Editing a nanobody against a phage tail assembly protein

The target is a phage tail assembly protein from Streptosporangiaceae, possibly a single domain of it: MAKIHIGDDSVEFDLNHLPLHEGIALQKATGWRIKQLVEALQDGDMLAIAGLAWLALKRMGKDVTFADIESGVYPIDLASISVDVEEEPDPSLNGEAKTSPANA

The starting nanobody, numbered sequentially along the chain like the target: QVKLEESGGGLVQAGGSLRLSCAASGSFFLFFSMGWFRQAPGKEREFVADIRWNNGKTYYADSVKGRFTIYRDNYKNTVYLQMNSLKPEDTAVYYCNARNLLIRQDYWGQGTQVTVSS

Backbone model:
Amino acid sequence: MAKIHIGDDSVEFDLNHLPLHEGIALQKATGWRIKQLVEALQDGDMLAIAGLAWLALKRMGKDVTFADIESGVYPIDLASISVDVEEEPDPSLNGEAKTSPANA
Amino acid sequence: QVKLEESGGGLVQAGGSLRLSCAASGSFFLFFSMGWFRQAPGKEREFVADIRWNNGKTYYADSVKGRFTIYRDNYKNTVYLQMNSLKPEDTAVYYCNARNLLIRQDYWGQGTQVTVSS
Repeated sequence: MAKIHIGDDSVEFDLNHLPLHEGIALQKATGWRIKQLVEALQDGDMLAIAGLAWLALKRMGKDVTFADIESGVYPIDLASISVDVEEEPDPSLNGEAKTSPANA
Repeated sequence: QVKLEESGGGLVQAGGSLRLSCAASGSFFLFFSMGWFRQAPGKEREFVADIRWNNGKTYYADSVKGRFTIYRDNYKNTVYLQMNSLKPEDTAVYYCNARNLLIRQDYWGQGTQVTVSS
């Protein structure tokens, strides 16, 4: 399970288990279909990144529209967005983690 | 396609230093971690160090903490591992790893040999 941070706030986020209403909202806001979103993020598409941040902010309970992010009325520093995983780095090709460090 | 190219391995005397480099291409790496794992003969691959690309936060295995430093080049998609105070037990093939944290997908380099002689 990934955790998305925007500044000091964070929320769990899983693109593989996105609720339908969030998928619809994202598609309407950005034009990206969900299966294309991962590719757009890997390509550095700023609307895809803004969509991800927007859904995270909505899950955090912020009253922010996608237009607020696009216009800069709600400013987001790209450097303030980060992702953590709860899983520790896996040192094994077969997924065994017998020597993984405790920190992540 | 994500591509990783390691360099900087070699033979060094115990107590010496080496710097490994890993140049990455083929993606936007903002949501990636990048780092190093190592595998000695007959042992499982183990974590060494990584760095979160977006904020520079670093993580180290206890066995290398204080001796190894991971860092990135702000102008390149390149991560470095400065290895100081090397010991024979640091001998291993060192693999660059890039991990897309959003989808939990790993990419691996071909590995570079580090040999520390007494």

Every structure and every verdict on binding here comes from computation, and none from experiment.

The first step pairs D50G in CDR2 with I103P in CDR3, and it scores below the starting design. The binder's D50 only grazes target P89, while I103 rests against V38 on a target helix. The variant cannot be placed reliably on the target. Glycine can loosen a backbone and proline restricts one, so either could be responsible.

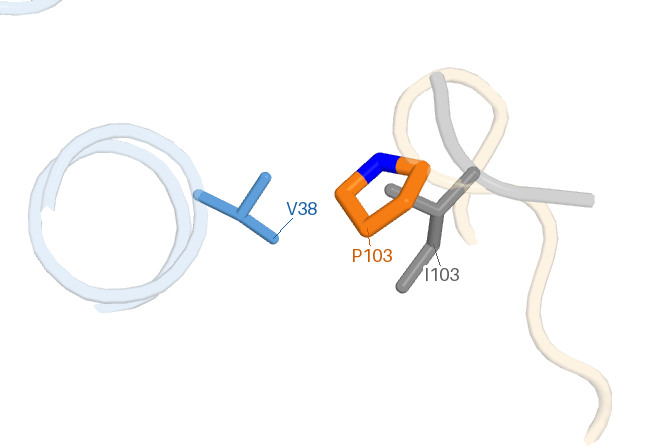
I103P laid onto the earlier pose near target V38, with the old side chain in gray, the new one in orange and target residues in blue. These views use one predicted model apiece and draw its polar contacts as dashes; the description keeps to bonds found in a majority of the models.

Y59W with L102N, again on the starting design, is a predicted loss. The binder's Y59, in CDR2, has no consistent contact, but L102 in CDR3 sits against target L52 and V83. No dependable pose emerges. An amide is a poor partner for those hydrocarbon side chains, which makes L102N the likelier cause, though the tryptophan cannot be cleared.

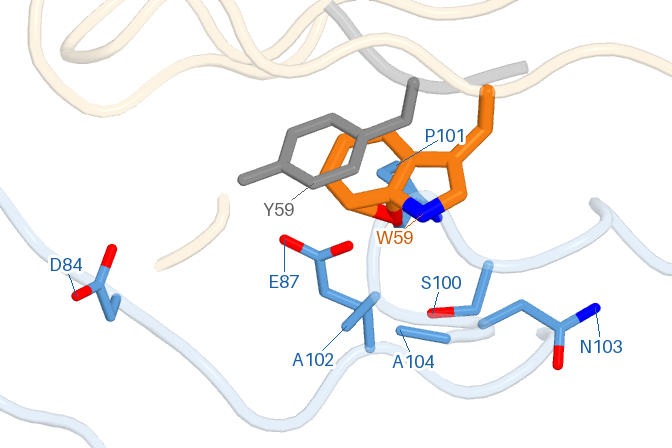
Y59W with target D84, E87 and S100 through A104.

R99L, in CDR3, ranks about level with the starting design and is not kept. The arginine only brushes target E88 and P89, so it may have little to lose. The leucine variant's pose is uncertain, however, and says nothing about new contacts.

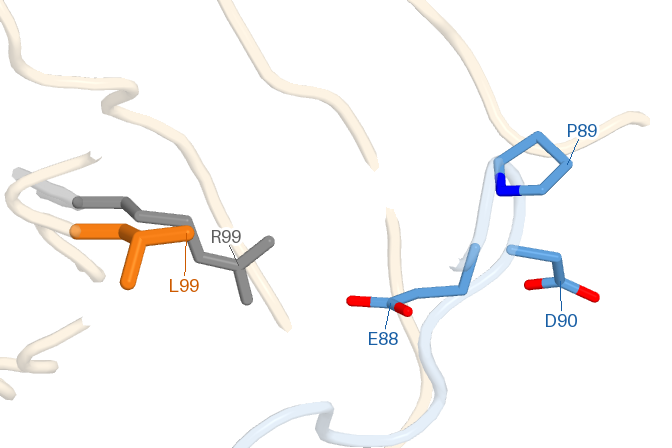
R99L with target E88, P89 and D90.

L102D on its own is predicted to be harmful. The leucine that lay against target L52 and V83 becomes a short, charged side chain, and the model no longer settles on a complex. The likely reason is that a carboxylate would have to shed water there with nothing to compensate its charge.

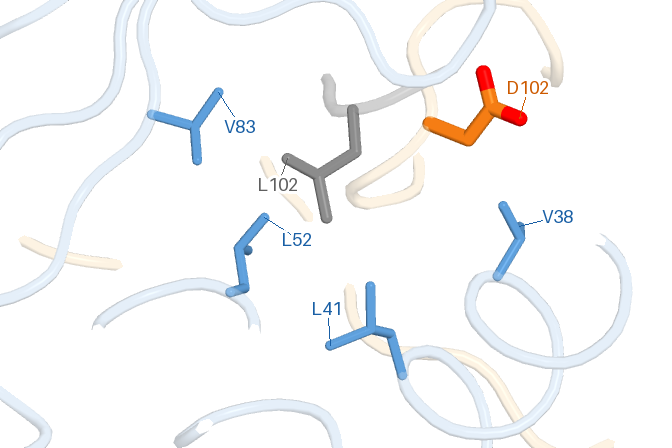
L102D laid onto the earlier pose, with target V38, L41, L52 and V83.

Next comes F28N in CDR1, which ranks worse than the starting design. The binder's F28 lies across target Q42, D43, G44 and I49, and its backbone hydrogen bonds to that of Q42. The variant has no trustworthy pose. Asparagine could in principle make the same backbone bond, so the missing ring is probably what matters.

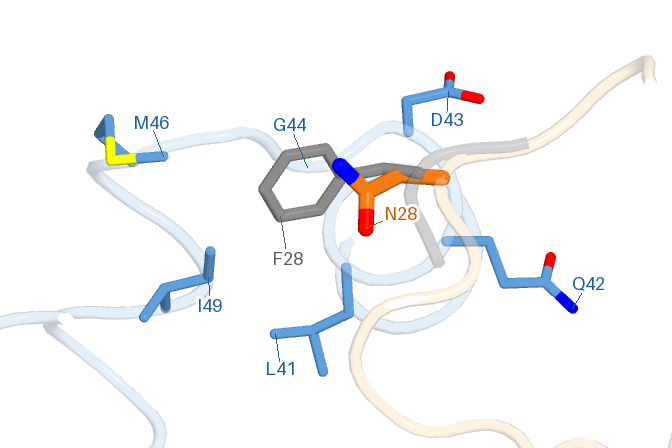
F28N with target L41 through G44, M46 and I49.

Combining R99W and L101D in CDR3 gives a predicted loss. The binder's R99 is peripheral, whereas L101 packs against target V83 and V85. With the pose undetermined, a charge beside two valines is the natural suspect, but the bulky tryptophan could also contribute.

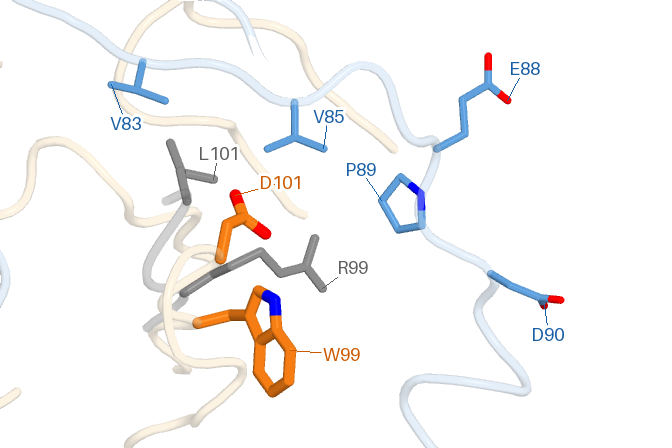
L101D and R99W with target V83, V85, E88, P89 and D90.

Y59Q with L102Y also scores below the starting design. Again a position without regular contacts changes alongside the leucine that meets target L52 and V83, and again the placement is unreliable. Asparagine, aspartate and tyrosine at binder position 102 have all appeared in losing variants, suggesting a preference for a modest aliphatic side chain, though only aspartate was tested alone.

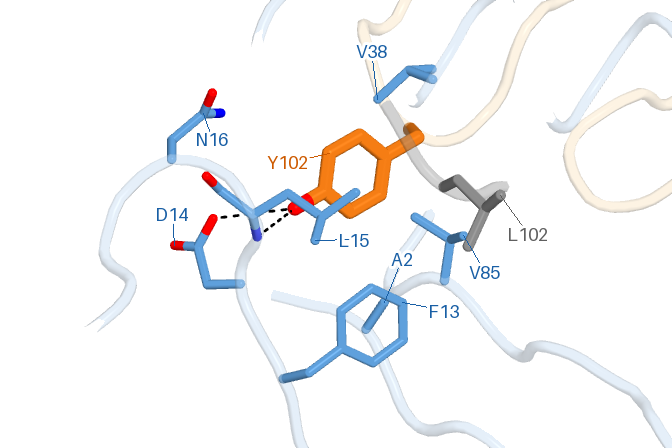
L102Y with target A2, F13 through N16, V38 and V85.

S27N in CDR1 and R52Q in CDR2 are together predicted to be harmless, with no gain, so the starting design stays. The binder's S27 hydrogen bonded to the backbone of target Q42, while N27 just skims D43. R52 gives up its salt bridge to target D84, and Q52 instead leans on D84 and bonds to the V85 backbone. As the pose shifts, binder K57 takes over the salt bridge and L102 reaches target L41, but F28 loses its backbone bond and its contacts with G44 and I49. These changes may roughly cancel.

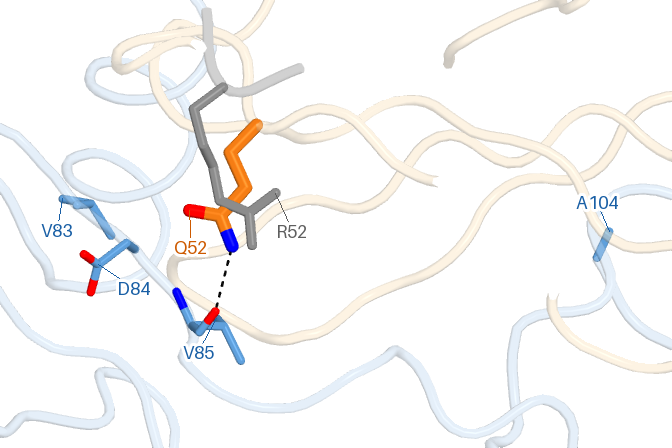
R52Q with target V83, D84, V85 and A104.

The CDR1 pair S27E and F31V ranks worse. The binder's S27 bonded to the target Q42 backbone, and F31 nestled among target I49, L52, I81 and V83. The variant finds no convincing pose. Valine may be too small to cover that hydrophobic patch, and glutamate may be repelled by target D43, but this step cannot separate the two.

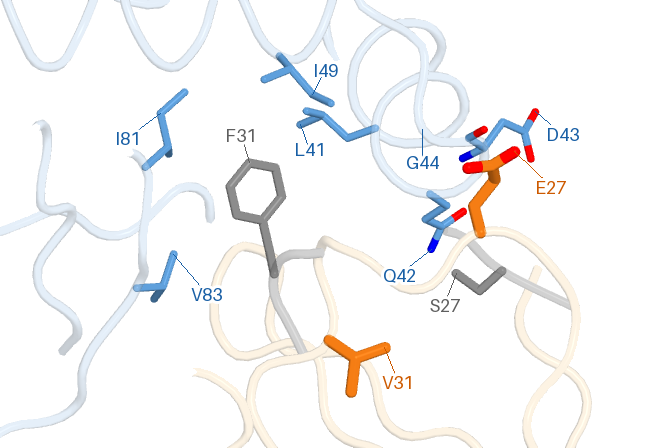
F31V and S27E with target L41 through G44, I49, I81 and V83.

W53Y, in CDR2, is a predicted gain and becomes the best design so far. Neither the tryptophan nor the tyrosine touches the target consistently, so the contacts do not explain the improvement.

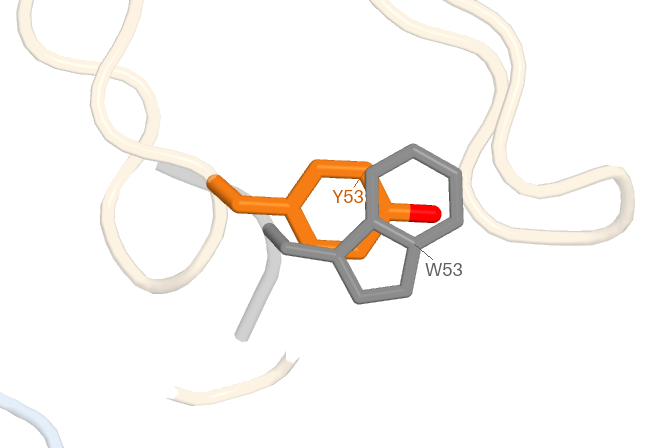
W53Y, with no target residue close enough to be drawn.

On that background, N100D with I103T in CDR3 is predicted to be harmful. The binder's N100 hydrogen bonds to target Q42 and I103 packs against V38, and neither replacement can be placed with confidence. Aspartate removes a hydrogen bond donor and adds a charge, while threonine offers less hydrophobic surface. Either might matter.

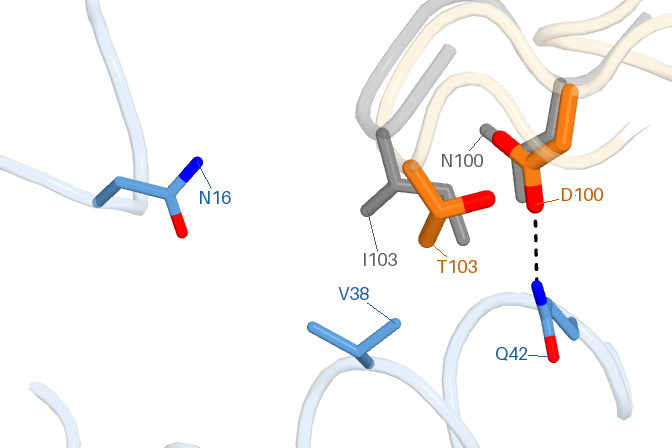
I103T and N100D with target N16, V38 and Q42.

L30N, in CDR1, scores far above the best design so far and is carried forward. The leucine simply rested on target L78. The asparagine engages a target strand, hydrogen bonding to the I81 backbone, packing against S82 and pairing its own backbone with that of V83. Binder F31 and Y53 also reach S82, and L102 reaches L41. In exchange, F28 loses its bond to target Q42 and its contact with G44, and N54 stops packing on S82. An exposed strand edge offers unpaired backbone groups that an amide can satisfy and a leucine side chain cannot, which plausibly accounts for the size of the gain.

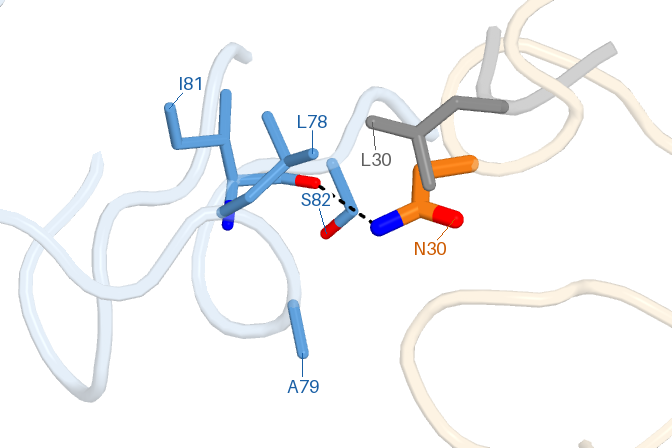
L30N with target L78, A79, I81 and S82.

G26H, also in CDR1, brings a large predicted loss against the design carrying W53Y and L30N. The glycine makes only glancing contact with target Q42 and D43, and the histidine variant has no reliable pose. Those slight contacts do not explain so large a drop. With its present neighbours, the loop may depend on glycine's flexibility.

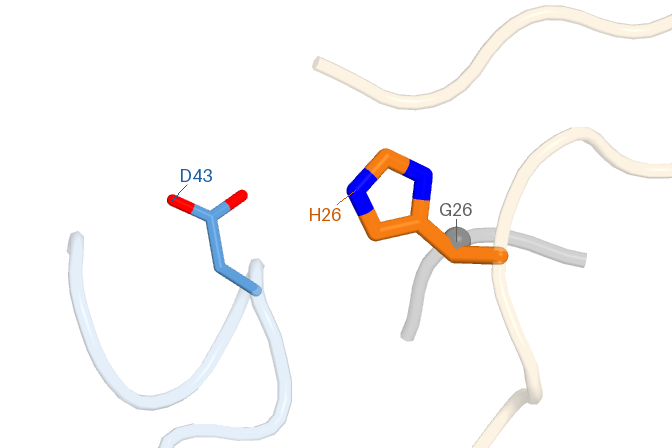
G26H with target D43.

G26H together with Y107F, at the end of CDR3, likewise ranks far worse than the best design so far. Both original residues only skim the target around Q42, and the complex is again poorly defined. Since the histidine alone is enough for a large predicted loss, this shows only that Y107F does not rescue it.

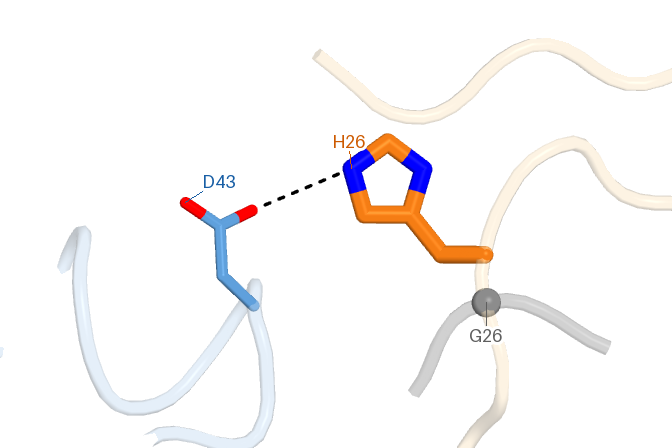
G26H, from the variant that also carries Y107F, with target D43.

G26H together with S27I is predicted to be helpful, and this becomes the best design so far. Where the glycine hardly reached the target, H26 packs against D43 and hydrogen bonds to it. I27 gives up the serine's bond to the target Q42 backbone and makes little contact. Binder F28 regains its backbone bond to Q42 and its contact with G44, and F31 adds target L41. Meanwhile binder N54 loses contacts with H5 and S82, and I103 with Q42. The isoleucine is the only difference from the failed single G26H edit, so it may reshape the loop to accommodate the histidine. S27I alone is untested.

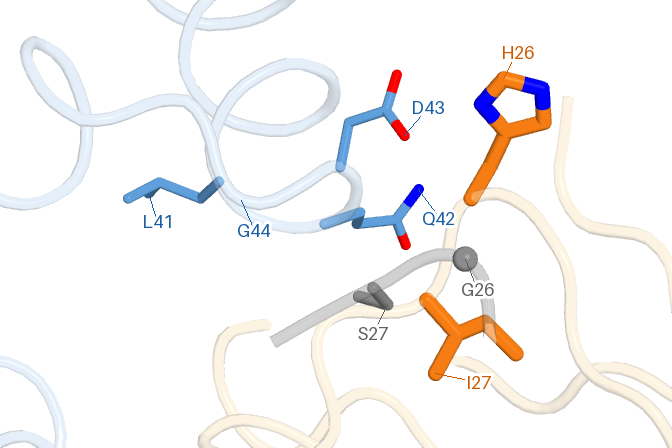
G26H and S27I with target L41, Q42, D43 and G44.

Adding I103N and Y107F in CDR3 yields a predicted gain, and both are kept. By this point the binder's I103 packs against target L15 and V38 and bonds through its backbone to N16. N103 keeps only V38. Y107 both packed against and hydrogen bonded to target Q42, and F107 keeps the packing. Binder V2 now meets Q42 and N54 bonds to H5, while N100 stops packing on Q42 and L102 loses its L52 contact and a backbone bond to L15. The contacts do not clearly explain the gain, and neither edit can take the credit. Position 103 evidently need not be hydrophobic, so the earlier loss involving threonine cannot be put down to polarity alone.

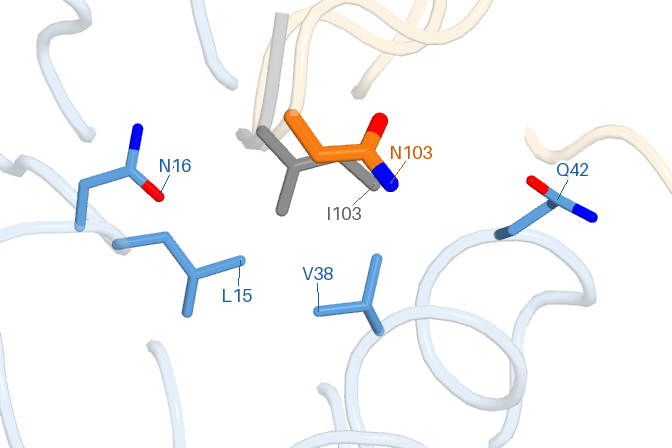
I103N with target L15, N16, V38 and Q42.

The best design overall carries G26H, S27I, L30N, W53Y, I103N and Y107F. It ranks far better than the start, and its interface is predicted with confidence.

Its sequence is: QVKLEESGGGLVQAGGSLRLSCAASHIFFNFFSMGWFRQAPGKEREFVADIRYNNGKTYYADSVKGRFTIYRDNYKNTVYLQMNSLKPEDTAVYYCNARNLLNRQDFWGQGTQVTVSS

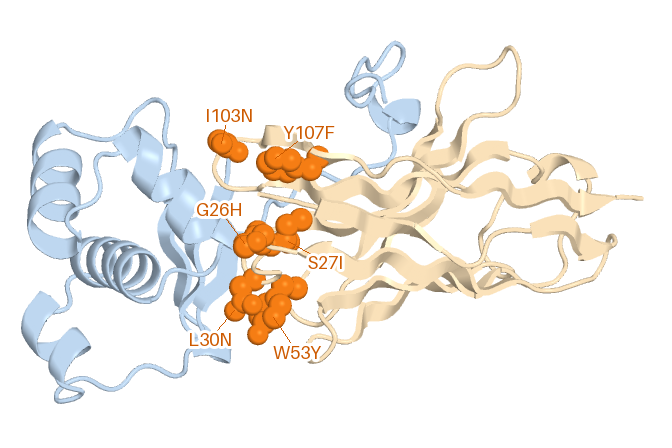
The final complex, with the target in pale blue, the binder in pale orange and the side chains that differ from the start as orange spheres.

The predictions favor a binder that covers the target's hydrophobic patch and hydrogen bonds to the strand beside it. Aromatic rings at binder positions 28 and 31 cover target I49, with F31 extending to L41, L52, I81 and V83. Leucines at 101 and 102 flank target V83. Position 30 favors asparagine, which bonds to the backbone of target L78, I81 and V83 and gave the one large predicted gain.

Around that core, the predictions favor polar partners. Binder R52 and K57 pair with target D84, although a variant lacking the arginine held its rank. N100 bonds to target Q42, and H26 to D43. Tyrosine is preferred to tryptophan at binder position 53, and in the final model it reaches target A79 and S82. N103 and F107 are supported as a pair.

The edits to avoid, on these predictions, are aspartate at binder position 102, asparagine at 28, and histidine at 26 without the isoleucine beside it. A charge at 101, a smaller side chain at 31 and other replacements at 102 are suspect too, though those were only tried alongside other edits.